Engineer: A loop isoleucine lies under the middle of the binder's first helix at this site. The target is a GLPGLI family protein from Chryseobacterium, and the design is a 73-residue minibinder.

The target sequence is MKKITFLFSLLCFVFVFSQKQFQYKENHFPVKYVLKNSTDTIKTRVQNIGIFTNKKFSAATYIKQVNMLDSLGNKNVISEFDIDYMEVTDPQNVIRKFTSSTSLHLAKNDFGLIEIIYHGKISWYRDYFYVGLVGYKMNKVDFLIDKKDGKLTNESGFFNPSIKNNLKEKLKDYPELLALIDKSKKDEDLIKVLELYNNK

The starting binder is LKIKFRGVSEDDQEDQVEALLKHFELHLDNVAPGLSDAAKKQMAENFLEEHVQGKGLTPREAMEAFIKFVAEQ

Predicted complex (target, then binder):
Amino acid sequence: MKKITFLFSLLCFVFVFSQKQFQYKENHFPVKYVLKNSTDTIKTRVQNIGIFTNKKFSAATYIKQVNMLDSLGNKNVISEFDIDYMEVTDPQNVIRKFTSSTSLHLAKNDFGLIEIIYHGKISWYRDYFYVGLVGYKMNKVDFLIDKKDGKLTNESGFFNPSIKNNLKEKLKDYPELLALIDKSKKDEDLIKVLELYNNK
Amino acid sequence: LKIKFRGVSEDDQEDQVEALLKHFELHLDNVAPGLSDAAKKQMAENFLEEHVQGKGLTPREAMEAFIKFVAEQ
């Protein structure tokens, strides 16, 4: 009787410990994505690969491969190049949107996901990448695509005009927008210009 | 894993190791593109075991140490 009661108590104790539930962590961000050659939207969470903060989504999360997590914490590792569209929500409820570079015809070869900063009559995309000896810092390059002519990427950098100068050339017939571009100090200011142009 | 980073909660340690390993491999993609992916992964894991484990580093200190280590190779 005492030995049976002890064995039953031990089994209950083991059973309770085996029922530990996976819980998402602060670095597990809500994600929606669509694989290439599929129309299905998959909703799950992605493991954010930030080494210094879990408060903002890091582009390192999706470079080469993405760790998608089910509700049990099982990792499904997906190639960056298999994703057609991805949407990530950070802890501040900021939604960031990404599309395959192949959908934009920016290059002959697929170079992975590119961020959609704004989509409209003129769309603004941003690519993130590592360069040189800096190692852990991301560089970025910006692309403007005019829906009217399907061209041109204007990159920021040493050899290309600034995005403001490129946008001013595209909007040269709209003096009110040129003035707003000149006063802009952050991405949100330029997004507003693109929104105003889109409504014309 | 026995790798513990200073300034990282116990619950976050495993994810922090994974994040650091990916950043090591991305750095190797930039500075040693001739290495295979398997060699980059092995080099990153060996560095964690040989130069980070037991040292009480922050993730930043570990990343900076890796960058210096690779530059000296």

Analyst: All structures and binding outcomes here are computed predictions, not measurements. Each step mutates the parent, meaning the best design so far.

Engineer: What happens with A19M, in binder helix 1?

Analyst: It is predicted to weaken binding, so A19 stays. Either side chain rests against the target's loop isoleucine, I49, but with methionine, binder Q16 and H23 lose their hydrogen bonds to that loop's backbone. The extra bulk may hold the helix away.

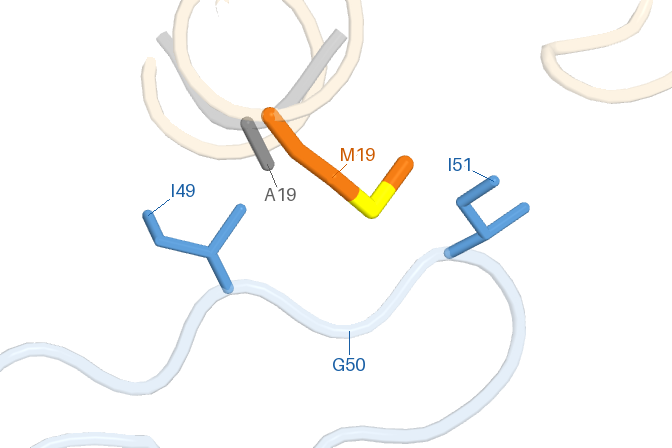
A19M beside target I49, G50 and I51, with the old side chain gray, the new one orange and target residues blue. Here and below, any dashes link polar atoms that lie close in one sampled model; the text goes by what most predictions agree on, which may be fewer bonds.

Engineer: And H27F in helix 1, together with R60E in helix 3?

Analyst: The pair outperforms the parent in silico and replaces it. Where H27 meets target G135, F27 lies against G132 and Y136, and binder H23 gains contacts with target Y130 and Y136. Position 60 touches target F52 either way. A nonpolar ring plausibly suits this glycine and tyrosine surface, but neither mutation can be credited alone.

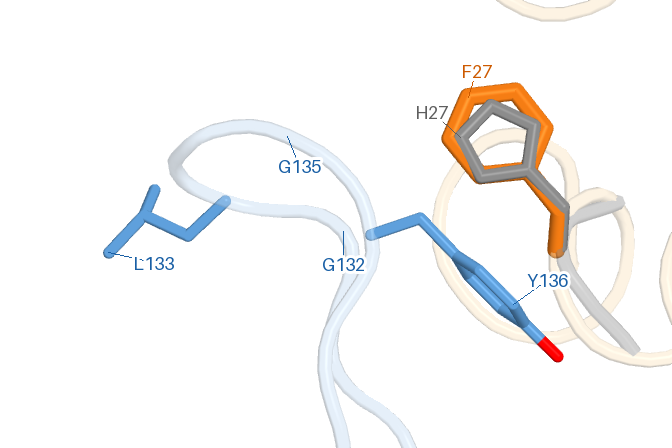
H27F with target G132, L133, G135 and Y136.

Engineer: What does K22E do, midway along helix 1?

Analyst: The modelled interaction gets far weaker, and no reliable bound arrangement emerges. K22 lies along target I49 and hydrogen-bonds to the backbone of A60, T61, I63 and Q65. Lysine's positive tip suits backbone carbonyl oxygens, whereas glutamate cannot donate those bonds and is probably repelled.

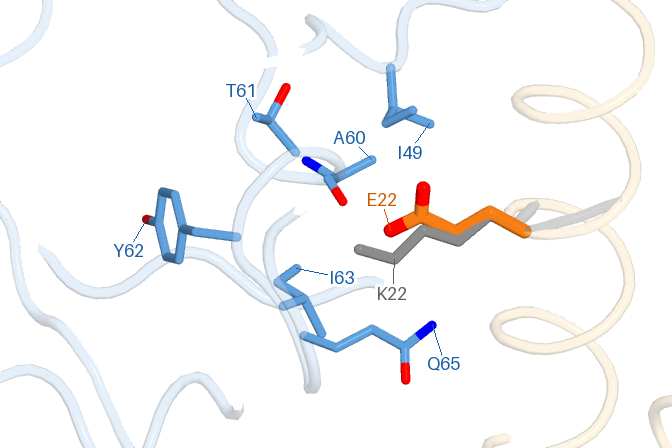
K22E laid onto the parent's pose, with target I49, A60, T61, Y62, I63 and Q65.

Engineer: How about E18K, one turn earlier?

Analyst: It scores far below the parent. E18 forms a hydrogen bond with target Q47 and a salt bridge with K75, both on strands. Lysine only grazes Q47, and replacing the acid near K75 with another positive charge likely explains much of the drop.

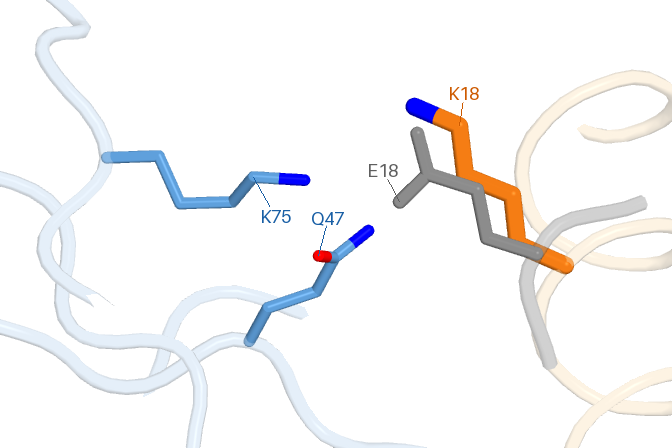
E18K with target Q47 and K75.

Engineer: Farther along helix 1, what comes of V31M?

Analyst: Predicted binding is essentially unchanged, and the parent stays. Valine and methionine both sit against target G132, so the longer chain seems to fit without finding anything new.

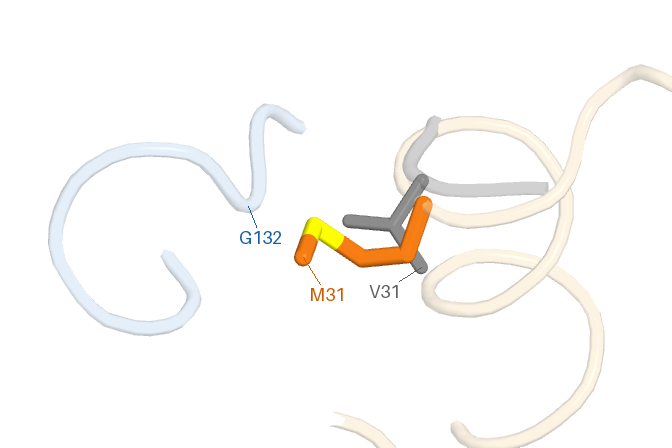
V31M beside target G132.

Engineer: And D12S, toward the start of that helix?

Analyst: It scores level with the parent and is not kept. D12 only brushes target K25 and N54, and serine has no lasting contact, suggesting that this acid contributes little.

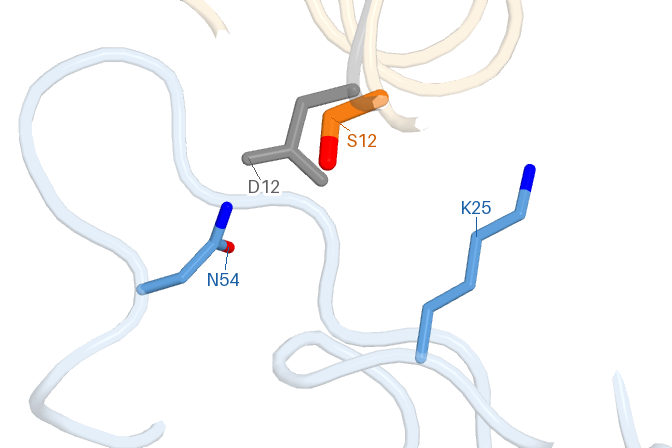
D12S with target K25 and N54.

Engineer: This step combines D15L and H23Q, both in helix 1. How does it fare?

Analyst: It underperforms badly in silico, with no dependable placement on the target. In the parent, D15 pairs with target K25 and hydrogen-bonds to N27 and H28, which leucine's side chain cannot do. Binder H23 nestles among target I51, Y130 and Y136, hydrogen-bonding to Y136 and the I49 backbone. Glutamine is polar too but lacks the ring. Either loss, or both, could be responsible.

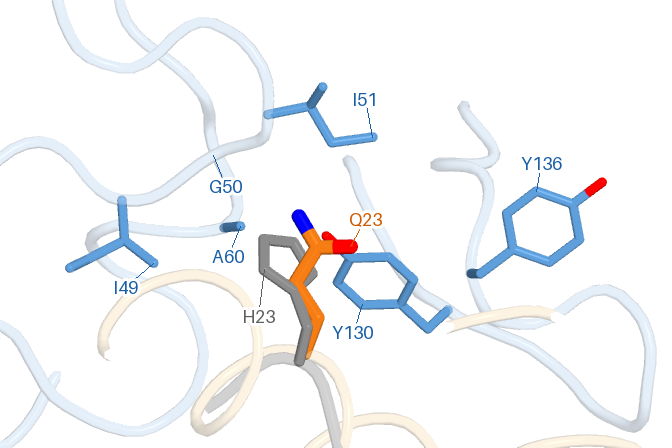
H23Q with target I49, G50, I51, A60, Y130 and Y136.

Engineer: What about P59T, in helix 3?

Analyst: The modelled interaction holds steady, so P59 remains. Proline scarcely reaches target I51, while threonine hydrogen-bonds to its backbone. Binder D12 also ends up near the like-charged target E26, though whether that offsets the new bond is unclear.

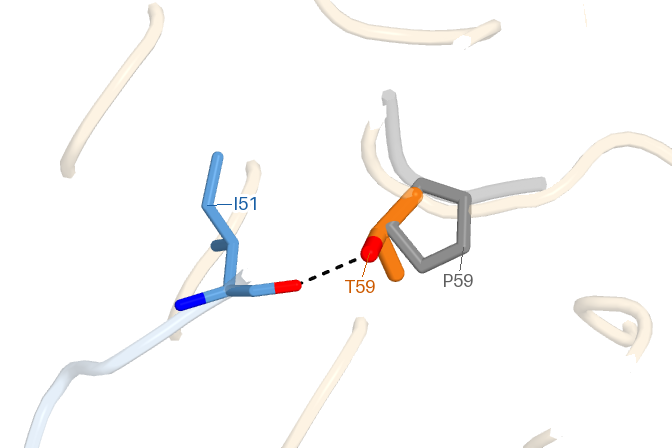
P59T beside target I51.

Engineer: Back in helix 1, what do Q16F and K22L do together?

Analyst: They are predicted to weaken binding sharply. F16 leans on target I51 and N54 but gives up glutamine's hydrogen bond to the I51 backbone. L22 still touches target I49 but makes none of lysine's backbone bonds. Nonpolar contact appears a poor substitute, although the cost cannot be divided between the mutations.

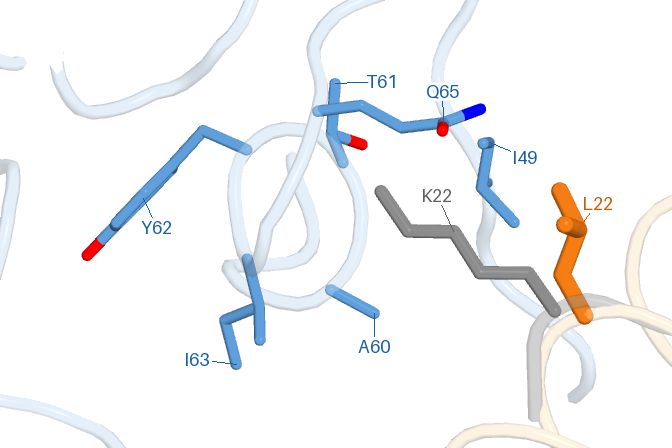
K22L with target I49, A60, T61, Y62, I63 and Q65.

Engineer: And D12P with K22R, in the same helix?

Analyst: That variant scores far below the parent. R22 keeps the charge and lies against target I49 and Q65, but of the backbone bonds only that to I63 survives. Binder H23 also loses contacts with target Y136. Arginine's broad tip may fit poorly, yet P12, which has no stable target contact, could also be disturbing the helix.

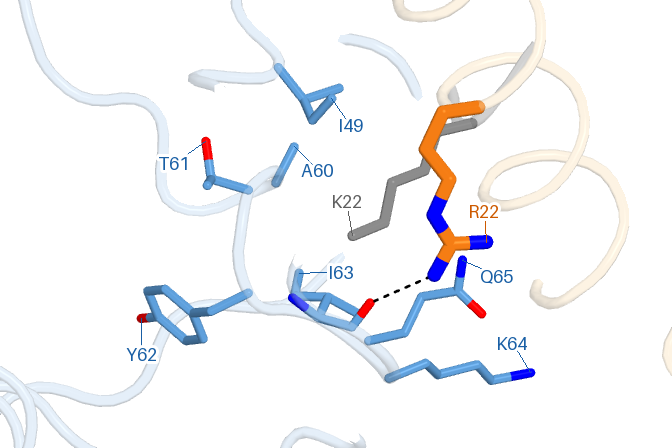
K22R with target I49, A60, T61, Y62, I63, K64 and Q65.

Engineer: What is the result of L26A, also in helix 1?

Analyst: The modelled interaction becomes much weaker, and the binder can no longer be placed with confidence. L26 fits against target A60, I63 and Y130. Alanine is probably too short to cover that hydrophobic patch.

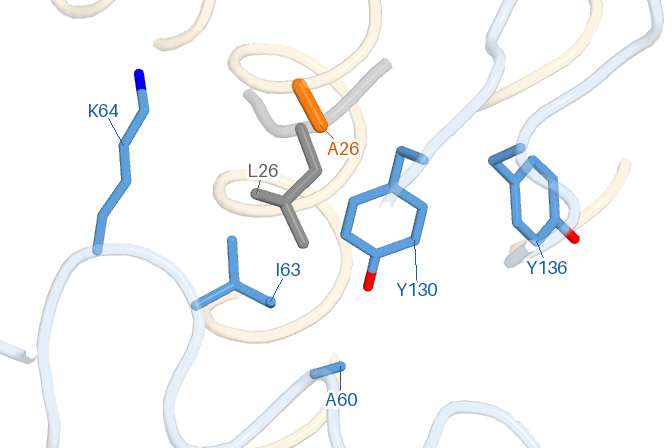
L26A with target A60, I63, K64, Y130 and Y136.

Engineer: How do A19G in helix 1 and P59K in helix 3 fare?

Analyst: Together they underperform in silico, so neither is kept. K59 contacts target I51 and hydrogen-bonds to the G50 and I51 backbone, but G19 hardly reaches target I49, and binder H23 loses contacts with target Y136. Glycine removes a methyl group and tends to loosen helices, which may outweigh the new bonds, but the effects are not separated.

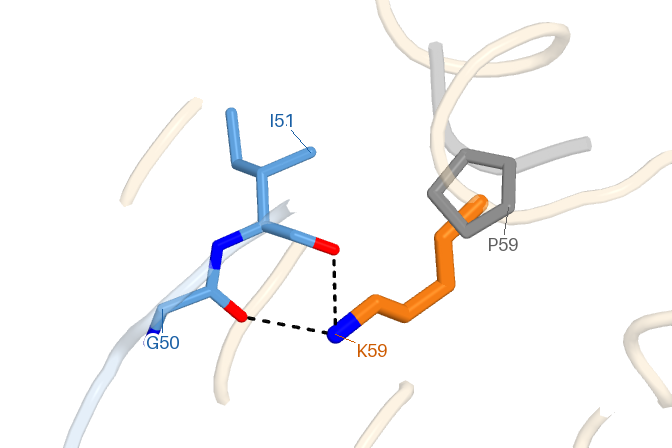
P59K with target G50 and I51.

Engineer: What about N30T, late in helix 1?

Analyst: It is predicted to strengthen binding and becomes the parent. N30 touches target V131 and hydrogen-bonds to the Y130 backbone. T30 rests on both Y130 and V131 and bonds to the G132 backbone instead. Threonine's methyl and hydroxyl seem to match this mix of hydrophobic side chains and exposed backbone.

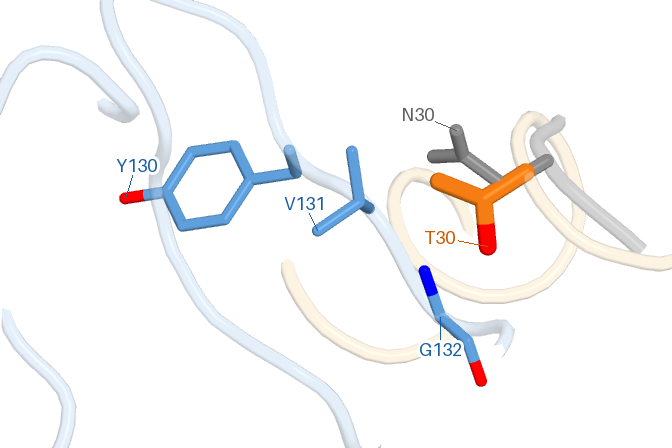
N30T with target Y130, V131 and G132.

Engineer: And V31A, right beside it?

Analyst: It scores above the parent and is carried forward. Alanine keeps valine's contact with target G132, while binder T30 gains target L133 and binder I67 gains target G135. A smaller residue may let that loop settle closer. The contacts do not fully explain it, since binder K22, T30 and D37 lose their links to target T61, Y130 and K64, respectively.

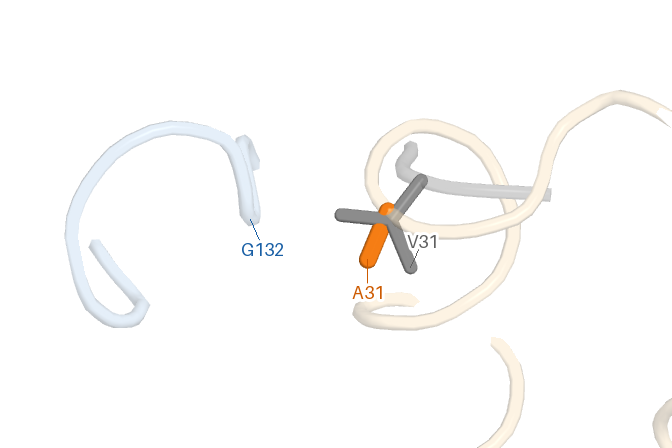
V31A beside target G132.

Engineer: What does D11A do, early in helix 1?

Analyst: It makes no real difference in silico, and D11 stays. This position hydrogen-bonds to target K25 through its own backbone, which alanine does too.

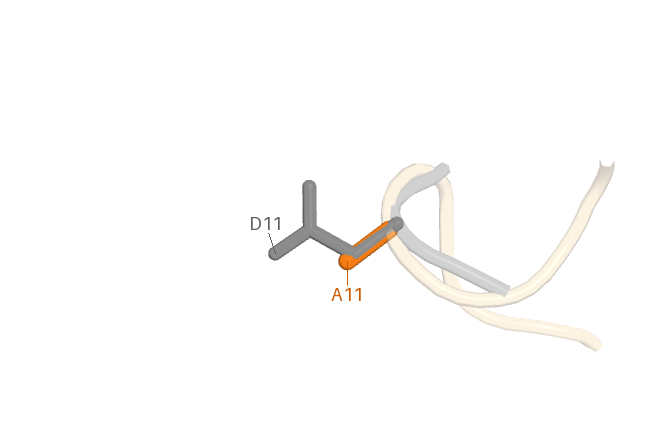
A close-up of D11A on the binder.

Engineer: And I67V, in helix 3?

Analyst: It scores about the same, leaving the parent in place. I67 touches target G135 and Y136, while the shorter valine reaches only G135. New hydrogen bonds from binder Q16 to target G50 and binder H23 to target Y136 may compensate.

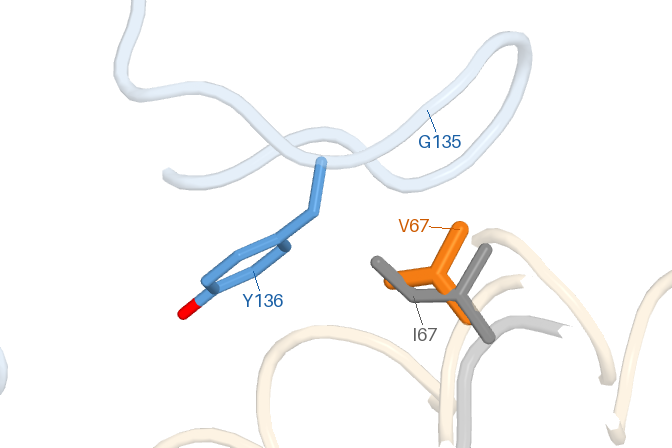
I67V with target G135 and Y136.

Engineer: How does A19M behave on the current parent?

Analyst: It is predicted to weaken binding greatly. Methionine keeps alanine's contact with target I49 and reaches target N27, but binder D15 loses its hydrogen bond to N27. Binder H23 and F27 also come away from target Y130 and G132, respectively. As before, bulk here seems to unseat the helix.

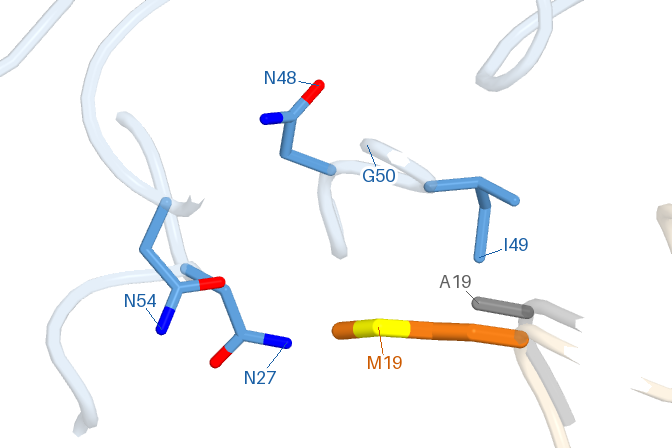
A19M with target N27, N48, I49, G50 and N54.

Engineer: Which design comes out best overall?

Analyst: The one carrying H27F, N30T, V31A and R60E. It scores far above the start, and its interface is predicted with confidence.

Its sequence is LKIKFRGVSEDDQEDQVEALLKHFELFLDTAAPGLSDAAKKQMAENFLEEHVQGKGLTPEEAMEAFIKFVAEQ

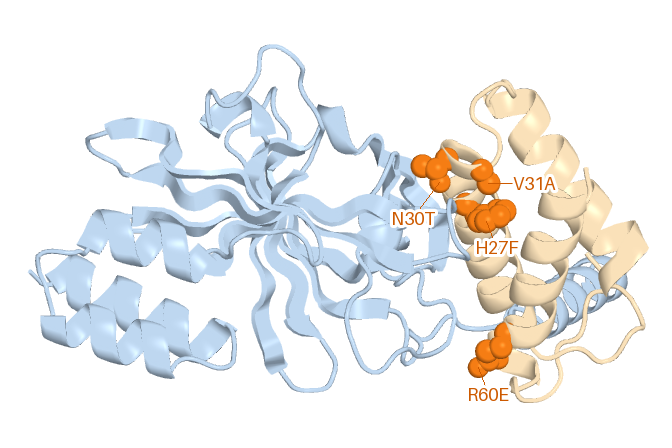
The whole final complex, with the target pale blue, the binder pale orange and the side chains that differ from the start as orange spheres.

Engineer: So what does this target want from a binder?

Analyst: The predictions favor a helix lying close across target I49. On the binder, they call for a lysine at 22 to bond with the target backbone, an acid at 18 facing target Q47 and K75, and a substantial hydrophobic residue such as leucine at 26. Binder D15 and H23 also look important, though they are only changed together.

Along the target stretch from Y130 to Y136, the favored binder residues are threonine at 30, alanine at 31 and phenylalanine at 27, the last supported only in combination with E60. Alanine also suits position 19, while 11, 12, 59 and 67 tolerate the single mutations tried. The predictions argue against bulk at 19, charge reversal at 18 or 22 and trimming 26, and more tentatively against trading hydrogen bonds to the target backbone for nonpolar contact.